# Mutating a nanobody against a Chloroflexota antibiotic biosynthesis monooxygenase

Target monooxygenase: MEVVMYIFQVHHYIKPESVEAYKSATLENALKTRLEPGVLRFEFFQDTADPTHFSLFEVYADMAARDAHLETEHFLKWKDVYLATQARKGEGHEFIAIYPEEGEWKKV

Starting nanobody (VHH): EVQLVESGGGLVQPGRSLTLSCAASGFTIGNSPMGWYRQAPGKQRELVAAIEGSLTAYADSVKGRFTISRDNAKNSIYLQMNSLRPEDTALYYCAATDRPRGRQYWGQGTQVTVSS

A model of the two together, with the target as the first chain:
């Protein structure tokens, strides 16, 4: 089985009254996630035109790193908050690395 | 060579305080993600506290008692541990993650033992 970087961009749409709770929980999750082995990017953005719209950009060294992240206490705690605060279902897209090439990301 | 060196562990009575230090060399800590983990005998290693830039986060079991901080001039992070309990007994490790590559660096650990 070939080991391939897992690249994921997600969009979240949050109830206006829940924006601060969502941001707080997501910041805590992001901080803890960025310490995990194999997490190459975990970046959190708010739309300048719509303050209830957020995006995360996530890059993992491989699927094993992604699977490990999903089992962490901080992810599970965050997921409960996200599900309680979403206004509607989010959107996610997976990508492959074109540039720089995957080998450059994993170079040690 | 990146090195993280912890110090400040020891034997203390319940209710007392300790300050752990982690000095980094071979890289400038800046605003990089760093944190403290601990591992008690027979348990999995757990994240205790994390810091990146001005943002901090804690395990629920230590919130209100432990404080992580960073001093860029000394290229170090600290863990102030107040109101220590026997359950805090563990080997405490400093960790840092290299953001561009997601590589994690670990110290050798410093033992904290809380007992009468």

The site centers on a target helix bearing L31, K32, R34 and L35, and on the following loop, E36 to V39. The nanobody's CDR2 lies along the helix, while CDR3 covers the helix end and the loop. Numbering is sequential along each chain, with no antibody scheme.

All structures and effects on binding described here come from computation, and none from experiment. Each step makes one mutation in the incumbent, the best design so far.

## CDR3 and CDR2 around the helix end

Step 1 changes Q to I at position 104 in CDR3, and predicted binding is about the same. Isoleucine still rests against target P37 but lacks glutamine's hydrogen bond to the target L35 backbone. Binder T97 loses its bond to that backbone too, at little apparent net cost. The starting design remains the incumbent.

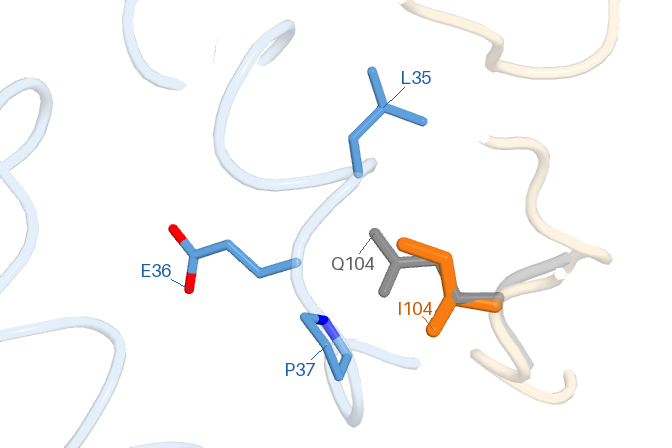
Q to I at position 104 near target L35, E36 and P37, with the old side chain gray, the new one orange and target residues blue. Here and below, any dashes link polar atoms that lie close in one sampled model; only those that persist from model to model count as bonds in the text.

Step 2, E to W at position 52 in CDR2, makes predicted binding much weaker. The glutamate lies against target R34 and forms a salt bridge with it. The tryptophan variant has no reliable modelled placement, so lost charge and added bulk are both possible causes.

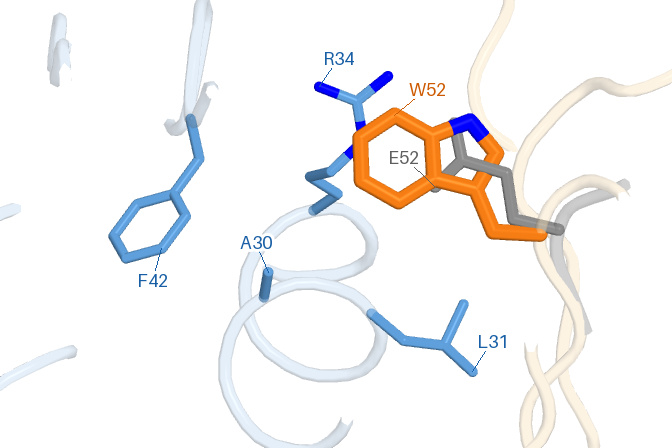
E to W at position 52, overlaid on the earlier design's pose, with target A30, L31, R34 and F42.

In step 3, T to K at position 97 in CDR3 gives stronger predicted binding and becomes the incumbent. Threonine hydrogen-bonds to the target L35 backbone. Lysine stays against L35 but bonds to the backbone of target R34, E36 and V39, its positive tip plausibly suiting the carbonyls exposed where the helix ends. Binder Y37 takes over the bond to L35 and binder A95 gains contact with that leucine, while binder G102 loses its backbone bond to target G38.

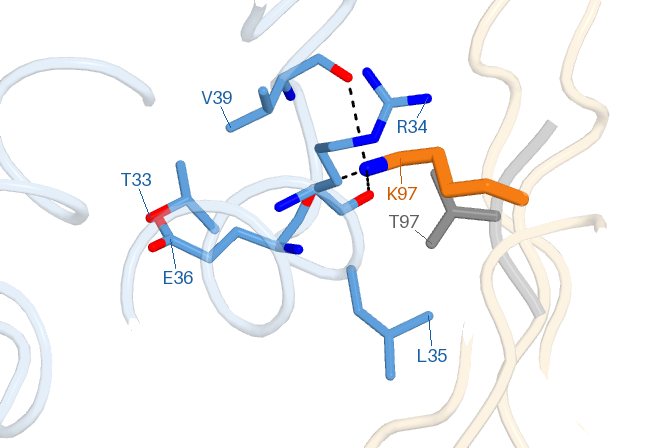
T to K at position 97, with target T33, R34, L35, E36 and V39.

Step 4 tries K to M at position 97, and predicted binding is weaker. Methionine has similar reach and touches target L35 and E36, but cannot donate lysine's hydrogen bonds. Binder Y37 also lets go of L35. Length alone appears insufficient, and K97 stays.

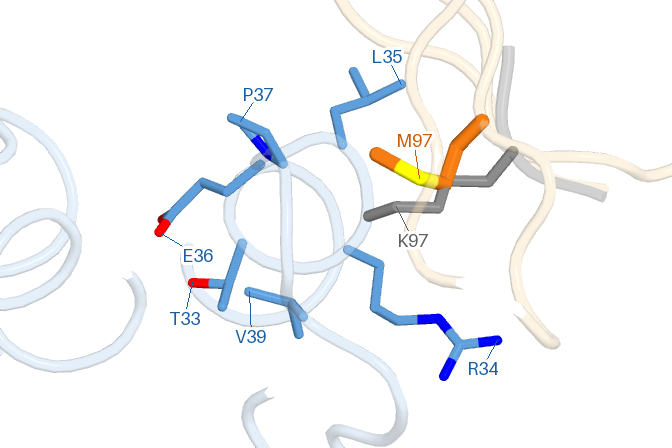
K to M at position 97, with target R34, L35, E36 and V39.

Predicted binding is much weaker after step 5, E to Q at position 52. The incumbent's glutamate touches target L31 and pairs with target R34, whereas the variant finds no dependable arrangement on the target. Glutamine is nearly the same size, so the negative charge, also missing in tryptophan, is probably what matters.

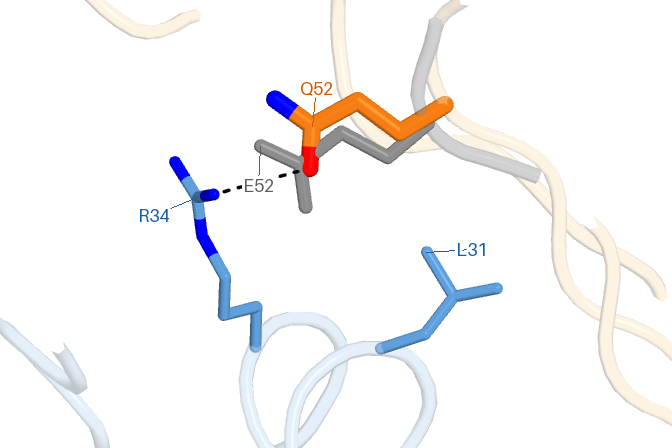
E to Q at position 52, with target L31 and R34.

## CDR1 and CDR3 beside the helix and loop

Step 6 mutates P to Q at position 33 in CDR1, leaving predicted binding much weaker. The proline only grazes target R34 and L35, and the variant cannot be placed with confidence. Those slight contacts do not explain the loss; proline may help shape CDR1.

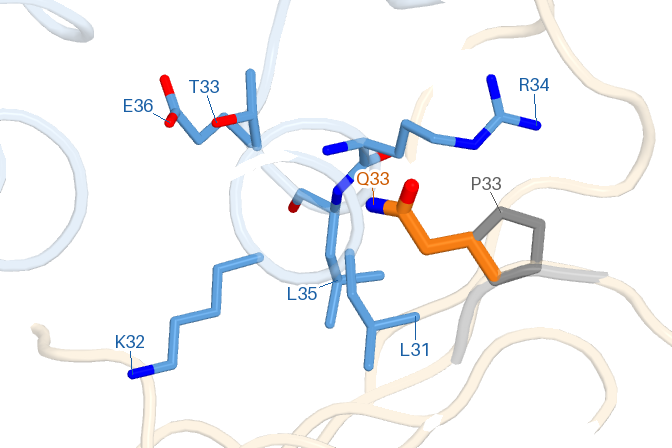
P to Q at position 33, overlaid on the earlier design's pose, with target L31 through E36.

With A to Y at position 96 in CDR3, step 7 yields much weaker predicted binding. Alanine makes only glancing contact with target L35, and no trustworthy complex emerges for tyrosine. The ring may be too large for the base of CDR3.

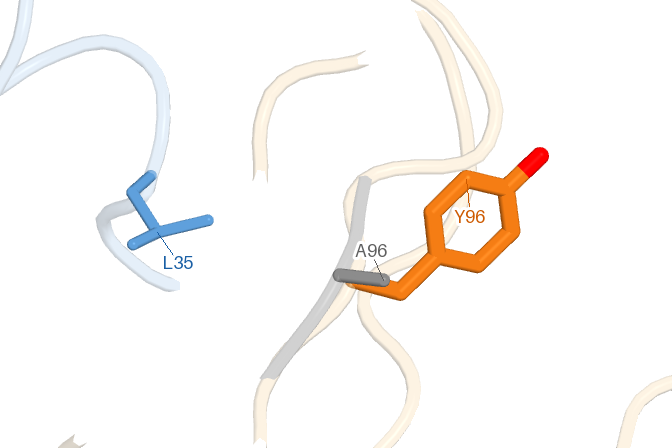
A to Y at position 96, with target L35.

Step 8 changes P to A at position 100 in CDR3, and predicted binding is stronger. Proline has no lasting target contact, while alanine's backbone hydrogen-bonds to target R41. Removing the ring frees a backbone NH and relaxes the loop, either of which might help. Binder K97 gives up its bond to target R34. The incumbent now carries K97 and A100.

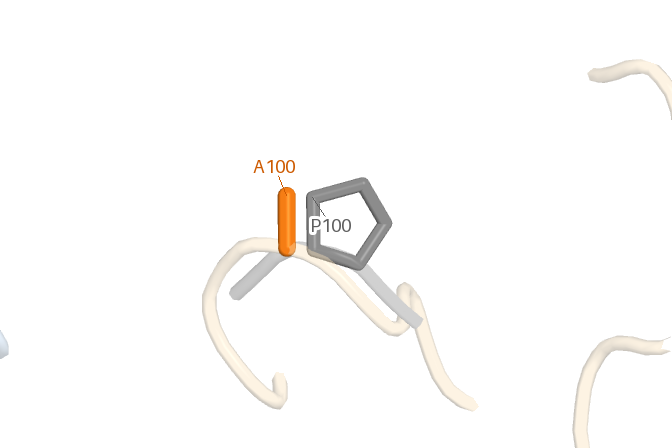
P to A at position 100, with no target residue close enough to draw.

## The base of CDR3 and target L35

Step 9, K to V at position 97, leaves predicted binding much weaker. Valine still touches target L35, but its short, nonpolar side chain cannot bond to the backbone of target E36 and V39. Binder Y37 and A95 also lose their hold on L35.

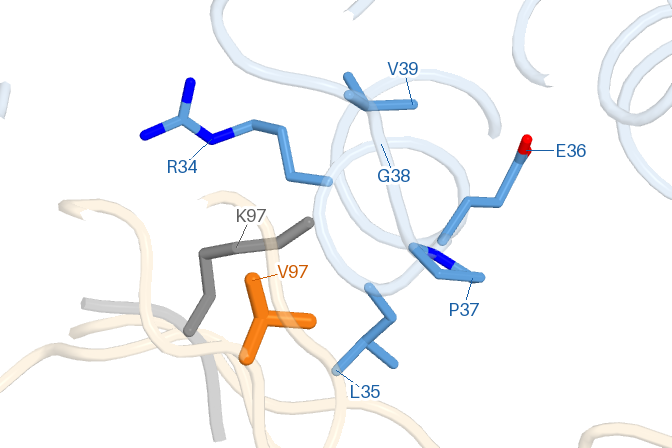
K to V at position 97, with target R34 through V39.

Step 10 restores the starting residue, K to T at position 97, and predicted binding is much weaker. Threonine again bonds to the target L35 backbone, but the bonds to target E36 and V39 disappear, as do the L35 contacts of binder Y37 and A95. Lysine's advantage thus holds with A100 present.

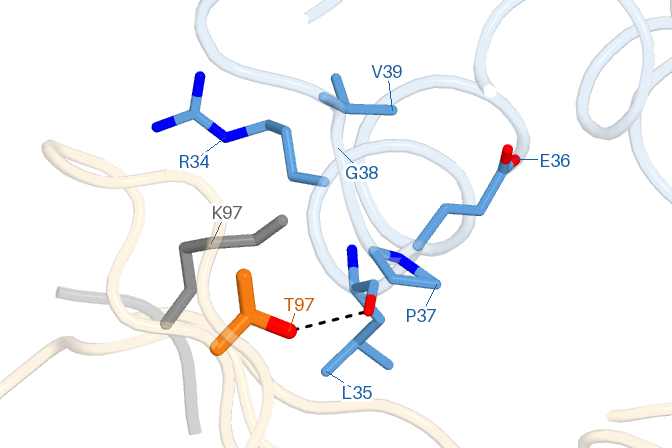
K to T at position 97, with target R34 through V39.

Predicted binding hardly moves in step 11, A to F at position 95 in CDR3. The ring keeps alanine's contact with target L35 and extends to target P37, while binder Y37 stops packing against L35. Gains and losses may cancel, and the incumbent keeps A95.

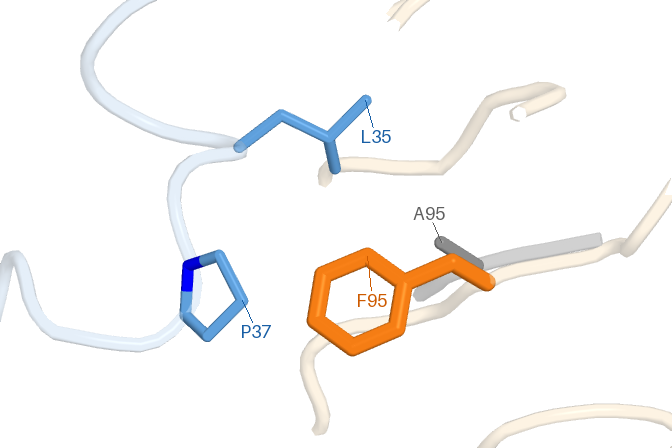
A to F at position 95, with target L35 and P37.

In step 12, K to H at position 97 makes predicted binding much weaker. Histidine bonds to the target R34 backbone but gives up lysine's contacts with target L35, E36 and V39. A shorter, mostly neutral ring seems a poor substitute for a flexible cation.

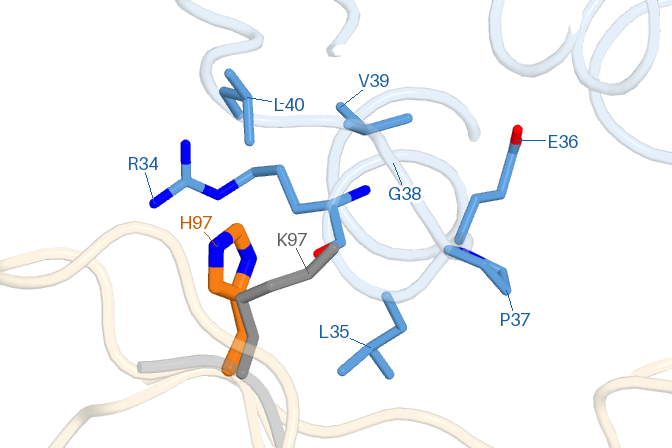
K to H at position 97, with target R34 through L40.

Step 13 takes K to Q at position 97, with much weaker predicted binding. Glutamine retains contact with target L35 and bonds to the backbone of target R34 and E36, though not V39. Hydrogen bonding alone therefore looks insufficient, pointing to lysine's charge and reach.

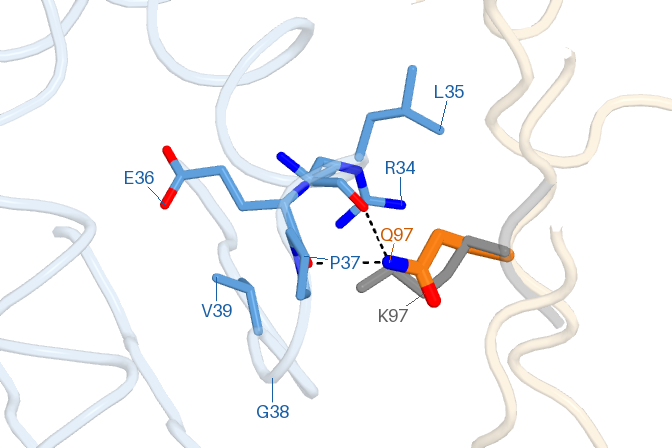
K to Q at position 97, with target R34 through V39.

## CDR2 near target L31

Step 14 mutates I to W at position 51 in CDR2, and predicted binding is much weaker. Both residues merely brush target L31. Binder E52 loses its contact with L31 as binder A50 gains one, so the bulky ring may shift CDR2, but the contacts offer no clear explanation.

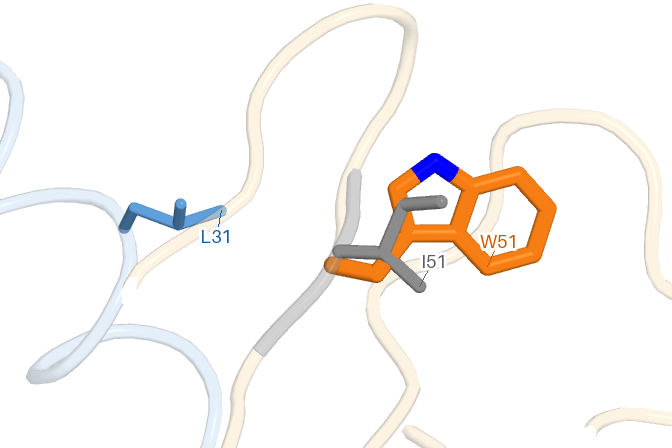
I to W at position 51, with target L31.

## CDR3 between helix and strand

With R to F at position 99 in CDR3, step 15 gives stronger predicted binding. The incumbent's arginine only skims target R41. Phenylalanine settles against target R34 and L40, and binder Q104 gains packing against target L35. The likely benefit is nonpolar contact, together with removal of a positive charge near the target's arginines. F99 joins K97 and A100 in the incumbent.

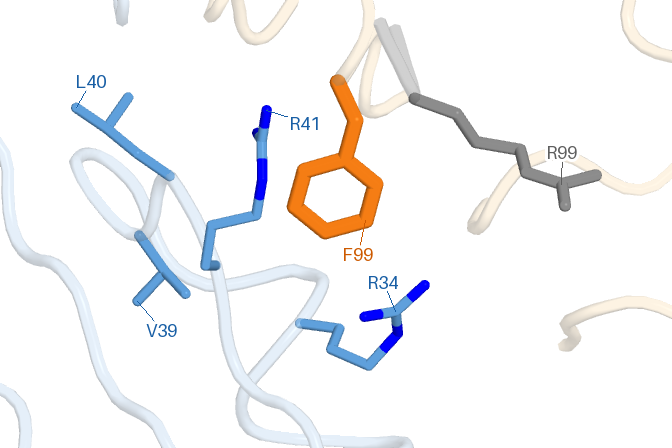
R to F at position 99, with target R34, V39, L40 and R41.

Step 16, K to G at position 97, makes predicted binding much weaker. Without a side chain, the position scarcely reaches target L35 and loses its bonds to target E36 and V39. Binder Y37 and A95 no longer pack against L35 either, suggesting that lysine helps seat its neighbors.

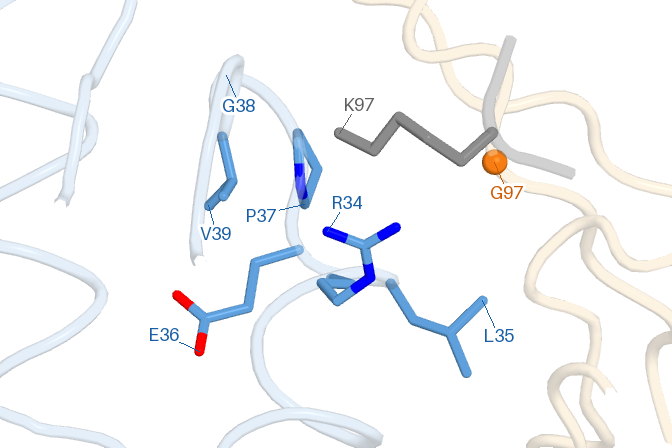
K to G at position 97, with target R34 through V39.

## Contacts at target K32 and R34

Step 17 changes Y to Q at position 58 in CDR2, and predicted binding is essentially unchanged. Both residues bond to target K32 through their own backbone, which probably explains why the side chain matters little. The incumbent keeps Y58.

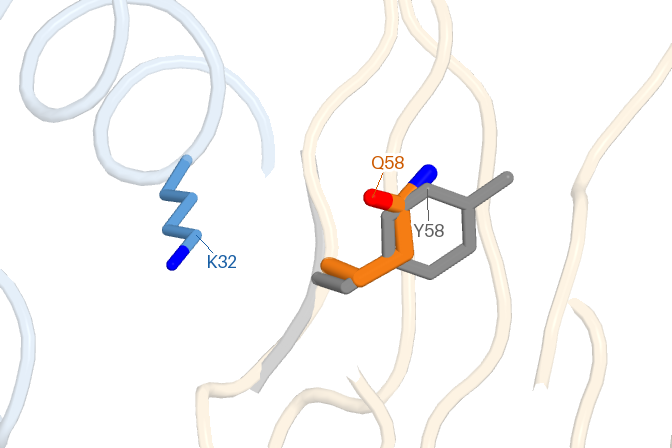
Y to Q at position 58, with target K32.

Predicted binding is much weaker in step 18, A to Y at position 57 in CDR2. Alanine fits against target L31 and K32. Tyrosine trades L31 for target E28 and hydrogen-bonds to K32, but the backbone bond from binder Y58 to K32 is lost. The larger residue may prevent CDR2 from lying close to the helix.

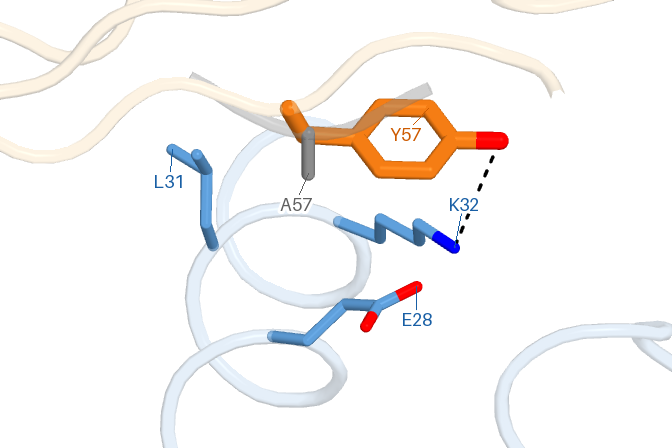
A to Y at position 57, with target E28, L31 and K32.

Step 19 tries F to H at position 99, and predicted binding is weaker. Histidine stays against target R34 and adds a hydrogen bond to it, but loses target L40; binder Q104 also stops packing against target L35. This patch appears to prefer a nonpolar ring, and F99 stays.

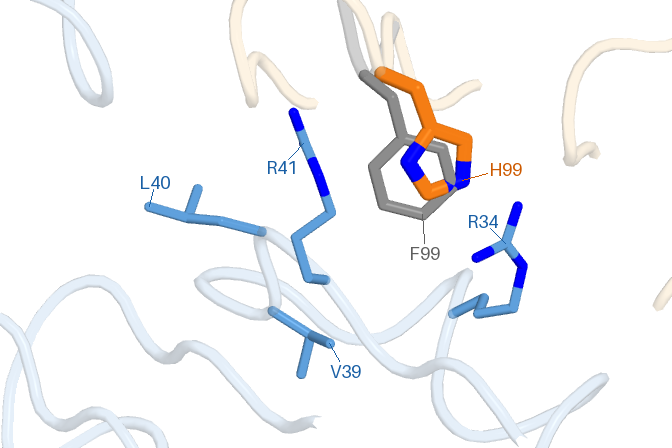
F to H at position 99, with target R34, V39, L40 and R41.

## The whole interface

The best design overall: EVQLVESGGGLVQPGRSLTLSCAASGFTIGNSPMGWYRQAPGKQRELVAAIEGSLTAYADSVKGRFTISRDNAKNSIYLQMNSLRPEDTALYYCAAKDFARGRQYWGQGTQVTVSS

It carries T to K at position 97, R to F at position 99 and P to A at position 100. Its predicted binding is much stronger than the starting nanobody's, and its interface is modelled with confidence.

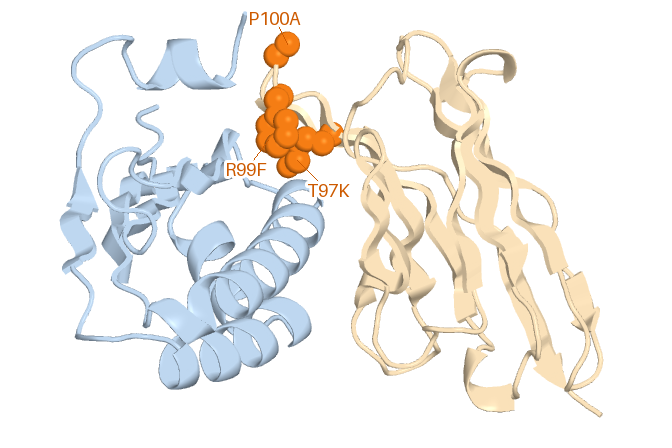
The whole final complex, with the target pale blue, the binder pale orange and side chains that differ from the start as orange spheres.

The predictions favor a binder that encloses the target's helix end. In CDR3, they favor a long, positive lysine at 97 to reach the backbone of target E36 and V39, and a nonpolar ring at 99 against target R34 and L40. Alanine is preferred to proline at 100, although its bond to target R41 does not persist in the final model. Binder Y37, A95 and Q104 surround target L35, and positions 95 and 104 tolerate the replacements tried.

In CDR2, the predictions favor a negative E52 opposite target R34, a small A57 against target L31 and K32, and a backbone at 58 placed to bond with K32. They disfavor neutralizing binder position 52, trading P33 for glutamine, putting large aromatics at 51, 57 or 96, and every tested replacement for K97.